The target was precorrin-2 dehydrogenase from Peptostreptococcus, possibly a single domain of the enzyme. Its site spanned two helices bearing lysines and arginines, together with nearby strands and loops.

Target sequence: MFFPVMVDLSAMEVLVVGGGRIACRKVKKLLEFGGRVKVIAPEFCKELYSLAQSMDEGKSLTMISRAFEVTDLEGQDLVYLATDDKDLNGRIGDLCRSKRILVNRLDDHRASSFINMATTNKEYRDQEVLLAVSCFGENPSLTKDLCKKLDEEFLEDE

The starting binder, a helical miniprotein of 90 residues: GKYAKRAENYVDNLPEQYAGMNNLENLLQLLADVIELMQDEIERMFKFFEKKYGGNASEEDIKQLMKDLKEVIPVFMDGIEEVLELIAKQ

Predicted complex (target, then binder):
């Protein structure tokens, strides 16, 4: 059963396996929240190279152009599996669980040990506020609708 | 701008919410959701513009709306293209 938490990424090592546009989108979000991110894939999309070239000072991104190896899990706190290969994602996911490493299979929330929630954030009454909603990965369209309602009702600028 | 950042957040939230992204039916629903989000955001921008100016918008106000739209639409198009690539791999 998923338990809602906020994780401080500033002291964590995050591994992303996959080099496509979905991986890029996840990497960008992790870097925005202060994560140290390593991305491993045989090939990377142009968007990921562009992201690496546009990096803000103080952010950390390492890209390794090759296939995943078991030793890549050493020292990793969080792992995101974002490859097109469901069997590969499954094998790495099982390995992560056997090593008690938190893993998110972007292709299968039920095989994940953690998932991200839909979020929106804004300044409200001089306070940074994060609002989050989840249907536990079971109803993406409802989650989208609810997150949109939260964004429109509570955080709209005037 | 702030509209582009909000659009990025909407698109970023979608992939985390779809189970079985290797399923064609789910990918088609994801595509429909990205398109809906784009349409709704554009409508919200127009409604906010109308509420703020009440039909009394200056030339500069209209130029700012157009600039905001030029920042928002590509963000959603990136999301649409990403989903189309996933569909093509099925």
């Amino acid at each position: 059963m998923f338990f809602p938490v906020m994780v401080d990424l500033s002291a964590m090592e995050v591994l992303v396996v996959g080099g496509g546009r979905i991986a890029c989108r996840k990497v960008k979000k992790l870097l925005e929240f202060g994560g140290r991110v390593k991305v491993i894939a045989p090939e990377f999309c142009k968007e990921l190279y562009s992201l690496a070239q546009s990096m803000d000072e103080g952010k950390s991104l390492t890209m390794i152009s090759r296939a995943f190896e078991v030793t890549d899990l050493e020292g990793q706190d969080l792992v995101y599996l974002a490859t097109d290969d469901k069997d590969l994602n499954g094998r790495i996911g099982d390995l992560c669980r056997s090593k008690r490493i938190l893993v998110n299979r972007l292709d299968d929330h039920r095989a994940s040990s953690f998932i991200n929630m839909a979020t929106t954030n804004k300044e409200y009454r001089d306070q940074e506020v994060l609002l989050a909603v989840s249907c536990f990965g079971e109803n993406p369209s409802l989650t989208k609708d609810l997150c949109k309602k939260l964004d429109e009702e509570f955080l709209e600028d005037e | 701008g702030k509209y582009a950042k909000r659009a990025e957040n909407y698109v970023d939230n979608l992939p985390e919410q779809y189970a079985g992204m290797n399923n064609l039916e789910n990918l088609l629903q994801l595509l429909a959701d990205v398109i809906e989000l784009m349409q709704d955001e554009i409508e919200r921008m127009f409604k906010f513009f109308e509420k703020k100016y009440g039909g009394n918008a200056s030339e500069e106000d209209i130029k700012q709306l157009m600039k905001d739209l030029k920042e928002v639409i590509p963000v959603f198009m990136d999301g649409i293209e990403e989903v189309l690539e996933l569909i093509a791999k099925q």

Every structure and outcome here was a computed prediction, not a laboratory measurement. Each mutant was built on the running best, initially the starting binder, and all swaps were in the binder.

The first mutant had serine in place of Glu16 and tryptophan in place of Gln17, Asp33 and Glu36. On the target, Glu16 had paired with Lys26, Gln17 had rested on Pro140 and Thr143, and the other two acids had paired with Lys144. All told, this variant was predicted to bind far more weakly. It could not be placed reliably, but trading salt bridges for bulky rings probably spoiled the fit.

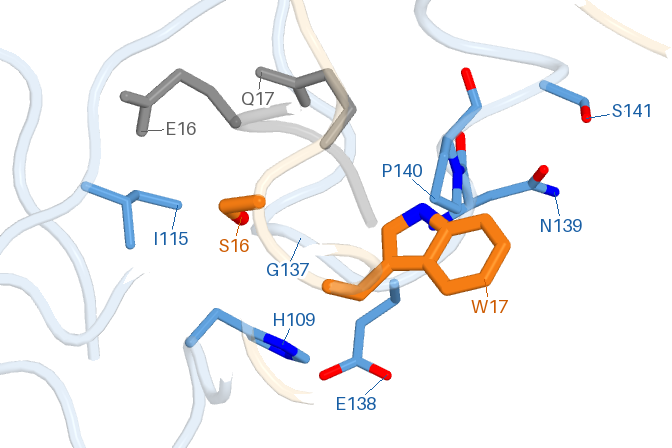
Tryptophan in place of Gln17 and serine in place of Glu16, laid onto the starting pose, with old side chains gray, new ones orange and target residues, including His109 and Pro140, blue. In every panel, a dashed line is a polar contact in that particular model; the text follows the consensus of the predictions, so the two can differ.

Next came phenylalanine in place of Pro15, which lay against target Arg25, and leucine in place of Arg44, which paired with target Glu152. With these installed, the model indicated a far superior binder, and it became the running best. Phe15 still met Arg25, while Leu44 and binder Phe48 settled against target Leu155. Removing a proline may have steadied helix 1, and helix 2 gained hydrophobic contact, but either swap could have been responsible.

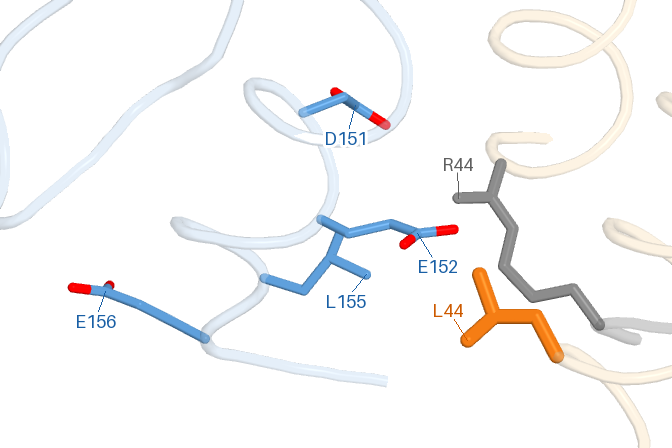
Leucine in place of Arg44, near target Glu152 and Leu155.

The third mutant put phenylalanine in place of Tyr10, aspartate in place of Glu16, histidine in place of Met21 and leucine in place of Phe48. Their target partners had included Asp151, Lys26, Pro140 and Leu155, respectively. With these in place, predicted binding was stronger than for the running best, and all four were kept. In the loop after helix 1, His21 added contact with target His109 and a hydrogen bond to the backbone of target Gly137. That plausibly outweighed losing the tyrosine's hydrogen bond and the contact at position 48.

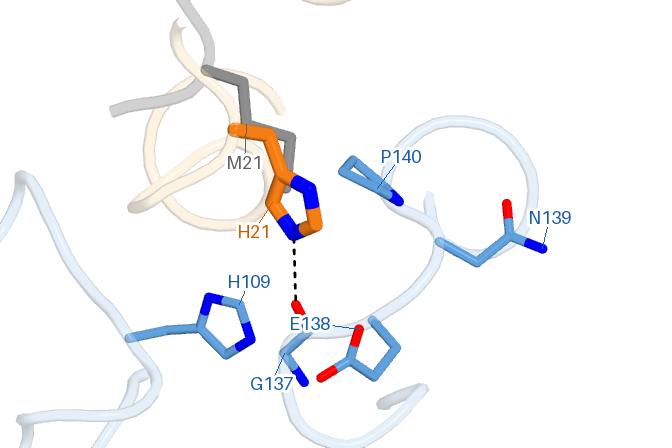
Histidine in place of Met21, near target His109, Gly137 and Pro140.

Then came aspartate in place of Asn9, tyrosine in place of Asn13, methionine in place of Glu81 and glutamine in place of Glu85. Both asparagines had hydrogen-bonded to the backbone of target Thr119, while Glu81 grazed target Arg21 and Glu85 paired with it. Overall, the variant bound more weakly in the prediction. Asp9 found target Lys29 and Tyr13 packed broadly, apparently too little return for the lost backbone bonds and Arg21 salt bridge.

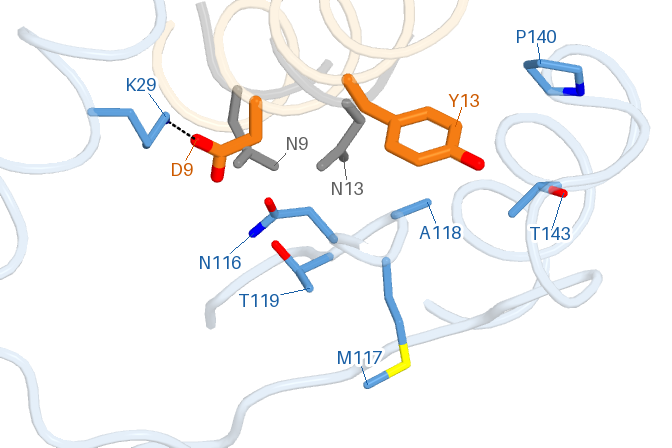
Tyrosine in place of Asn13 and aspartate in place of Asn9, near target Lys29 and Thr119.

The fifth mutant had glutamate in place of Ala4 in helix 1 and methionine in place of Leu30 in helix 2. Neither old residue had steadily touched the target. With both installed, the binder was expected to prove superior, and it became the running best. The new side chains made no steady contact either, so the contacts did not explain the gain.

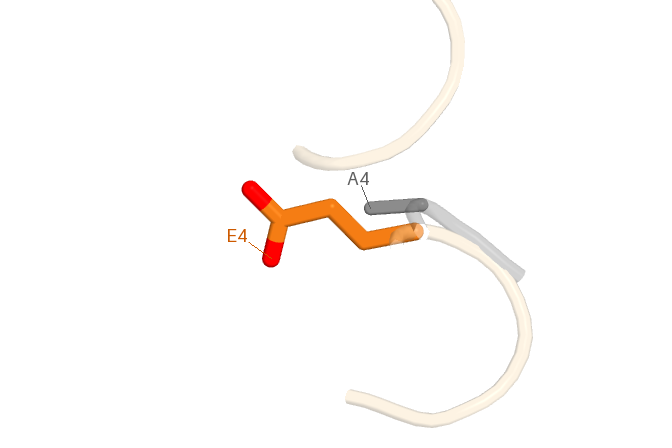
Glutamate in place of Ala4, with no target residue close enough to draw.

Tyrosine in place of Phe10 was tried with proline in place of Leu37. The old residues had leaned on target Asp151 and Lys144, respectively. Modelled binding was weaker than for the running best. Tyr10 regained its hydrogen bond to Asp151, but Pro37 hardly reached Lys144. Proline lacks a backbone amide hydrogen and may have disturbed helix 2.

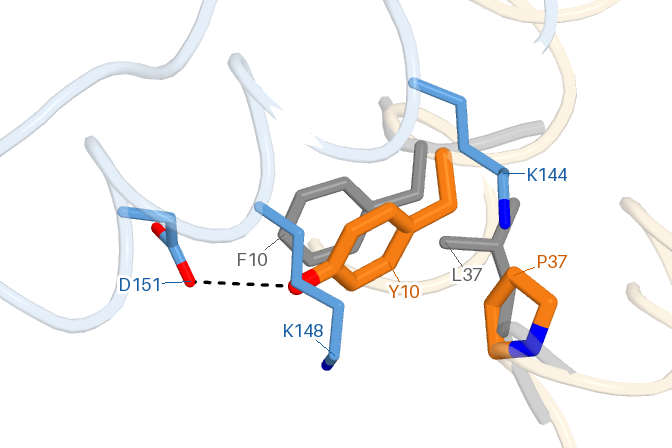
Tyrosine in place of Phe10 and proline in place of Leu37, near target Lys144, Lys148 and Asp151.

The seventh mutant carried aspartate in place of Phe10, beside target Asp151, and lysine in place of Glu82, which paired with target Arg25 from helix 3. All told, it was computed to bind more weakly. Asp10 lost steady contact, and Lys82 lay against target Arg21 and Ile22 without the salt bridge. Each swap brought like charges near one another, a likely cost.

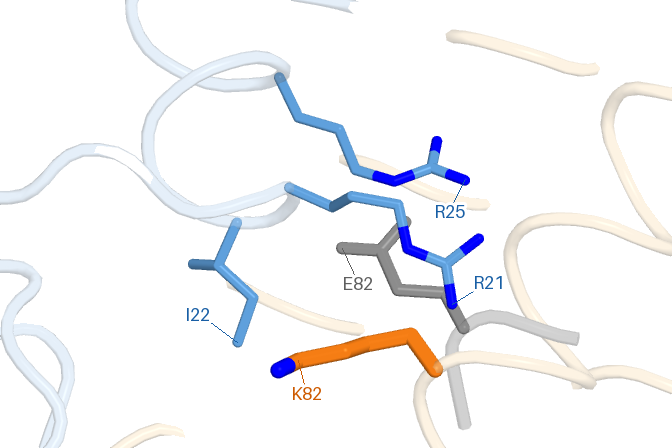
Lysine in place of Glu82, near target Arg21, Ile22 and Arg25.

Glutamine in place of Lys2, which had no steady partner, accompanied lysine in place of Tyr18, which covered target Pro140. With these installed, the prediction was an inferior binder. Lys18 only brushed Pro140, and binder His21 lost target His109. A flat ring probably suited the proline surface better than a flexible, charged chain.

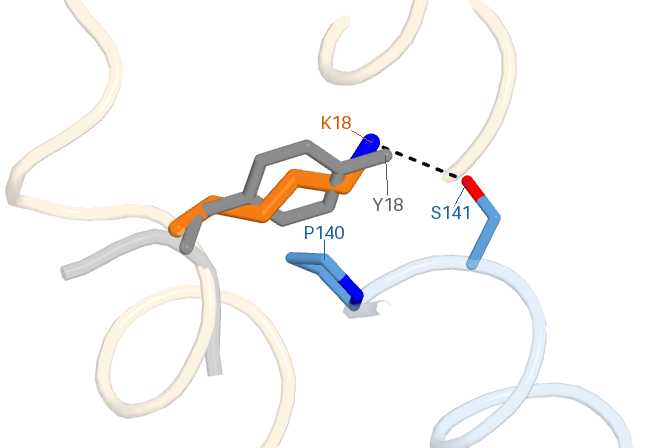
Lysine in place of Tyr18, near target Pro140 and Ser141.

The ninth mutant had tyrosine in place of Gln17 and aspartate in place of Glu36. On the target, Gln17 had bonded to the Asn116 backbone while nestling among Ala118, Pro140 and Thr143, and Glu36 had bridged Lys144 and Lys148. Predicted binding was far weaker than for the running best. Tyr17 kept the packing without the bond, binder Ala19 lost its bond to target His109, and the shorter Asp36 no longer reached Lys148. Crowding and reduced reach may both have mattered.

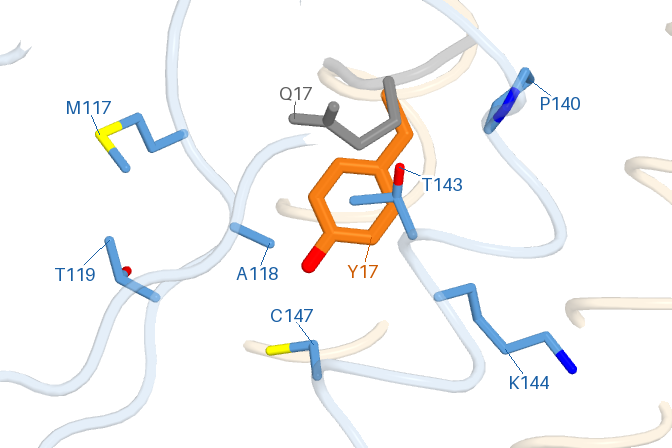
Tyrosine in place of Gln17, near target Ala118, Pro140 and Thr143.

Leucine in place of the same Gln17 came with arginine in place of Glu8, the partner of target Lys28. On balance, this variant was predicted to bind about the same, and the running best stayed. The salt bridge and Asn116 bond disappeared, but Leu17 retained the packing and added target Lys144. Nonpolar contact from a modestly sized side chain perhaps offset the polar losses.

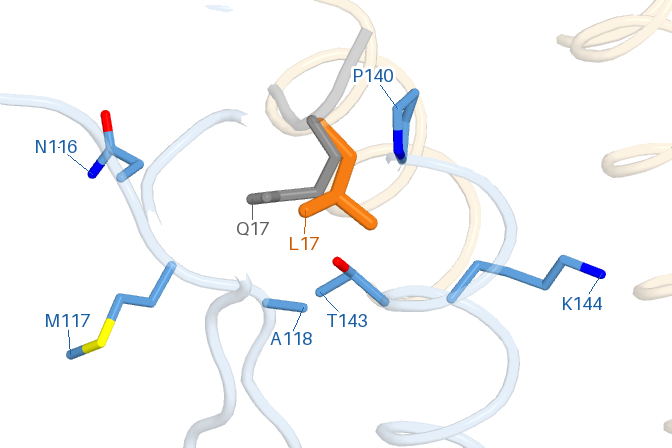
Leucine in place of Gln17, near target Ala118, Pro140 and Lys144.

The eleventh mutant put aspartate in place of Val11, tryptophan in place of Leu14, threonine in place of Gln29 and aspartate in place of Glu81. Leu14 had pressed against target Lys144, while the others skimmed target Arg25, Ser141 and Arg21, respectively. With these installed, the binder was expected to be far inferior. Both new acids formed salt bridges, but binder Asp12 lost its bridge to target Lys29, and binder Asp16 and Gln17 lost packing. The bulky Trp14 may have shifted helix 1.

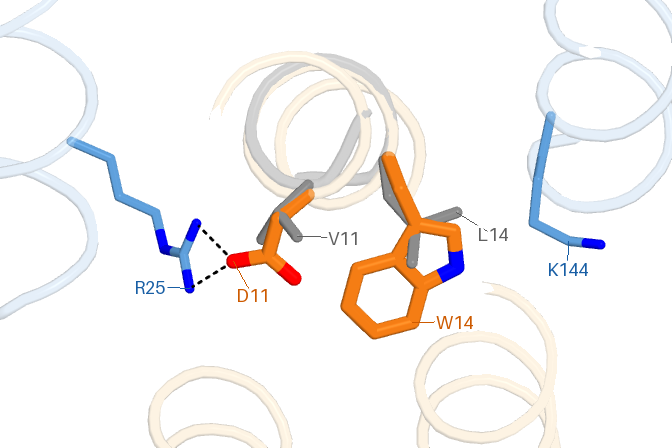
Tryptophan in place of Leu14 and aspartate in place of Val11, near target Arg25 and Lys144.

Tyrosine then went in place of both Asn13, bonded to the backbone of target Thr119, and the loop residue Ala19, which touched target Leu106 and bonded to target His109. Computed binding was far weaker than for the running best. Both rings found contacts, yet binder Asp16, Gln17 and His21 each lost some packing. Large side chains seemingly displaced their neighbours in this close-fitting region.

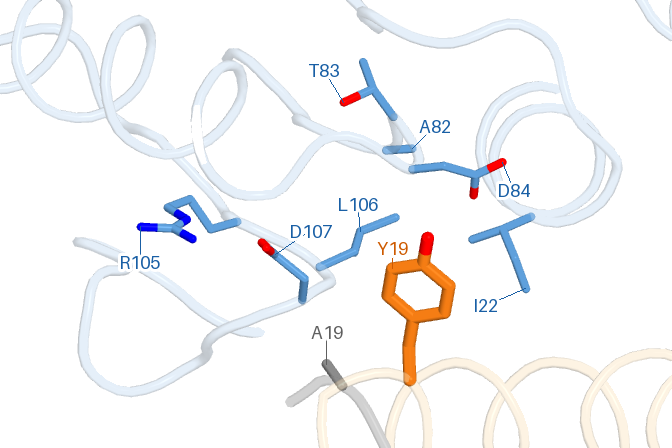
Tyrosine in place of Ala19, near target Ile22, Leu106 and Asp107.

The thirteenth mutant had arginine in place of Asn9, serine in place of Val11, glutamate in place of Asp40 and arginine in place of Leu86. On the target, Asn9 had bonded to Lys29 and the Thr119 backbone, Asp40 had paired with Lys148, and Val11 and Leu86 had grazed Arg25 and Ile22. Altogether, it was predicted to bind more weakly. Arg9 and Ser11 made hydrogen bonds, but Glu40 lost the salt bridge, and extra positive charge probably suited this basic site poorly.

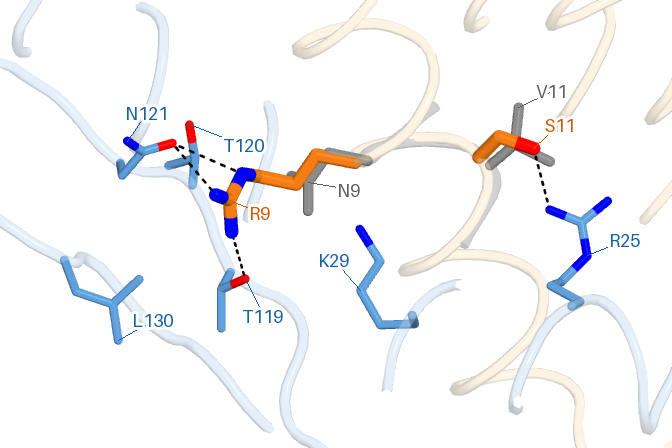
Arginine in place of Asn9 and serine in place of Val11, near target Arg25, Thr119 and Asn121.

Next were glutamine in place of Asp33, isoleucine in place of Leu44, phenylalanine in place of Glu82 and alanine in place of Glu85. The acids had paired with target Lys144, Arg25 and Arg21, respectively, and Leu44 had touched target Leu155. With these installed, the model gave a far inferior binder. Ile44 and Phe82 still packed, and Gln33 hydrogen-bonded to Lys144, leaving the lost salt bridges as the likeliest cause.

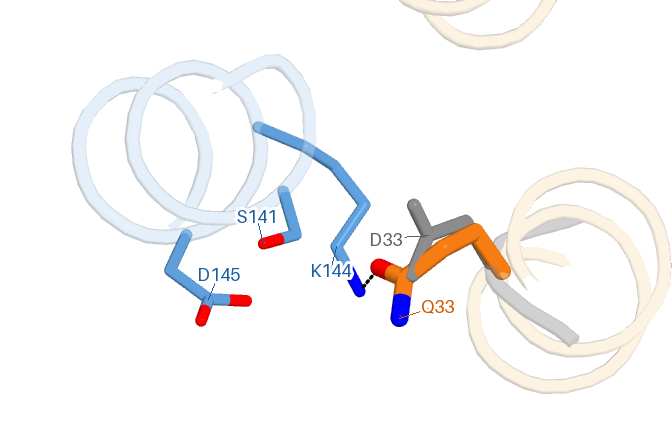
Glutamine in place of Asp33, near target Ser141 and Lys144.

The fifteenth mutant carried arginine in place of Lys2, alanine in place of Val11, and glycine in place of Ala19 and Leu37. The first two had made little or no contact, whereas Ala19 had met target Leu106 and His109, and Leu37 target Lys144. Predicted binding was weaker than for the running best. Gly19 kept only glancing contacts and Gly37 no steady ones, so glycine likely cost packing while loosening the backbone.

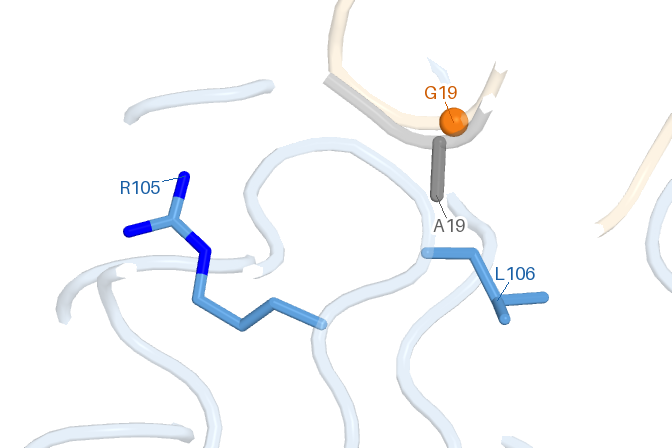
Glycine in place of Ala19, near target Arg105 and Leu106.

Proline in place of Asp12, which bridged target Arg25 and Lys29, was combined with leucine in place of Glu85, the partner of target Arg21. All told, the variant was modelled as binding far more weakly. Both new residues scarcely met the target. The missing salt bridges probably hurt, perhaps compounded by a proline within helix 1.

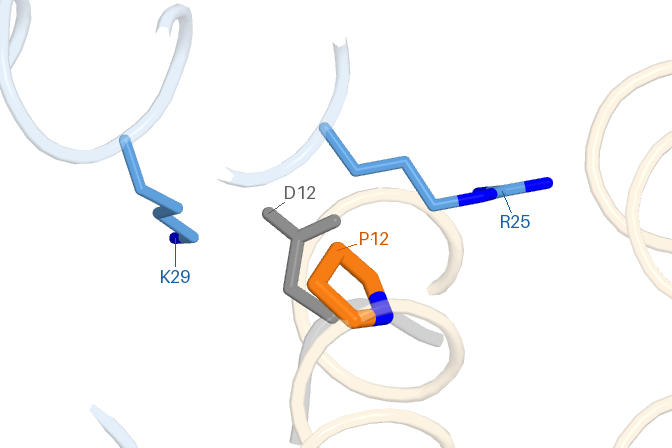
Proline in place of Asp12, near target Arg25 and Lys29.

The seventeenth mutant had methionine in place of Arg6, proline in place of Glu8, asparagine in place of Asp12 and threonine in place of Phe15. On the target, Arg6 had paired with Asp151, Glu8 with Lys28, and Asp12 with Arg25 and Lys29, while Phe15 covered Ile22 and Arg25. With these installed, the binder was predicted to prove far inferior. Those salt bridges vanished and Thr15 missed Ile22, which together likely loosened the hold of helix 1.

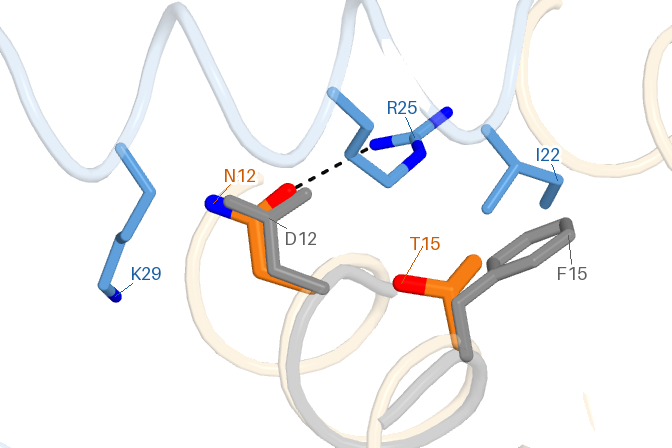
Asparagine in place of Asp12 and threonine in place of Phe15, near target Ile22, Arg25 and Lys29.

The best design overall was the fifth mutant, carrying Glu4, Phe10, Phe15, Asp16, His21, Met30, Leu44 and Leu48. Its interface was confidently modelled, and its predicted binding was far stronger than that of the starting binder.

Its sequence: GKYEKRAENFVDNLFDQYAGHNNLENLLQMLADVIELMQDEIELMFKLFEKKYGGNASEEDIKQLMKDLKEVIPVFMDGIEEVLELIAKQ

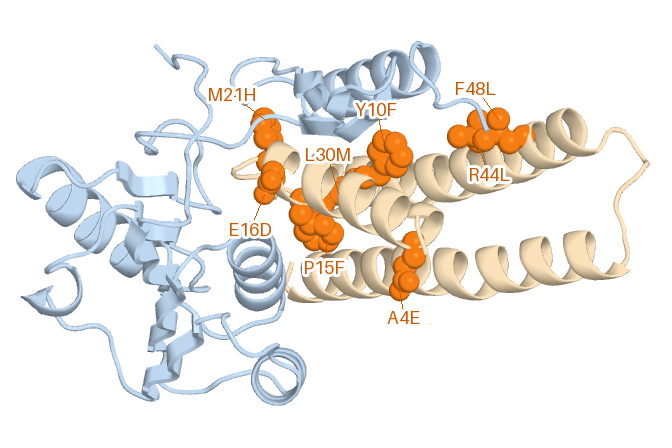
The final complex, with the target pale blue, the binder pale orange and side chains that differ from the start as orange spheres.

The predictions favored a binder that met the target's positive charges with acids: Asp12 facing Arg25 and Lys29, Asp16 facing Lys26, Asp33, Glu36 and Asp40 around Lys144 and Lys148, and Glu82 and Glu85 facing Arg25 and Arg21. They also favored hydrogen bonds to the target's backbone from binder Asn9, Asn13 and His21, a medium side chain such as glutamine or leucine at position 17, and a small alanine at 19. Packing came from binder rings at 10, 15 and 18 and leucines at 14, 37 and 44.

Designs fared worse in the predictions when they carried large aromatics at binder positions 13, 14, 17 or 19, put proline or glycine into the helices, or removed the central acids. Because swaps always came in groups, these preferences were inferences from combinations, with no single residue's contribution isolated.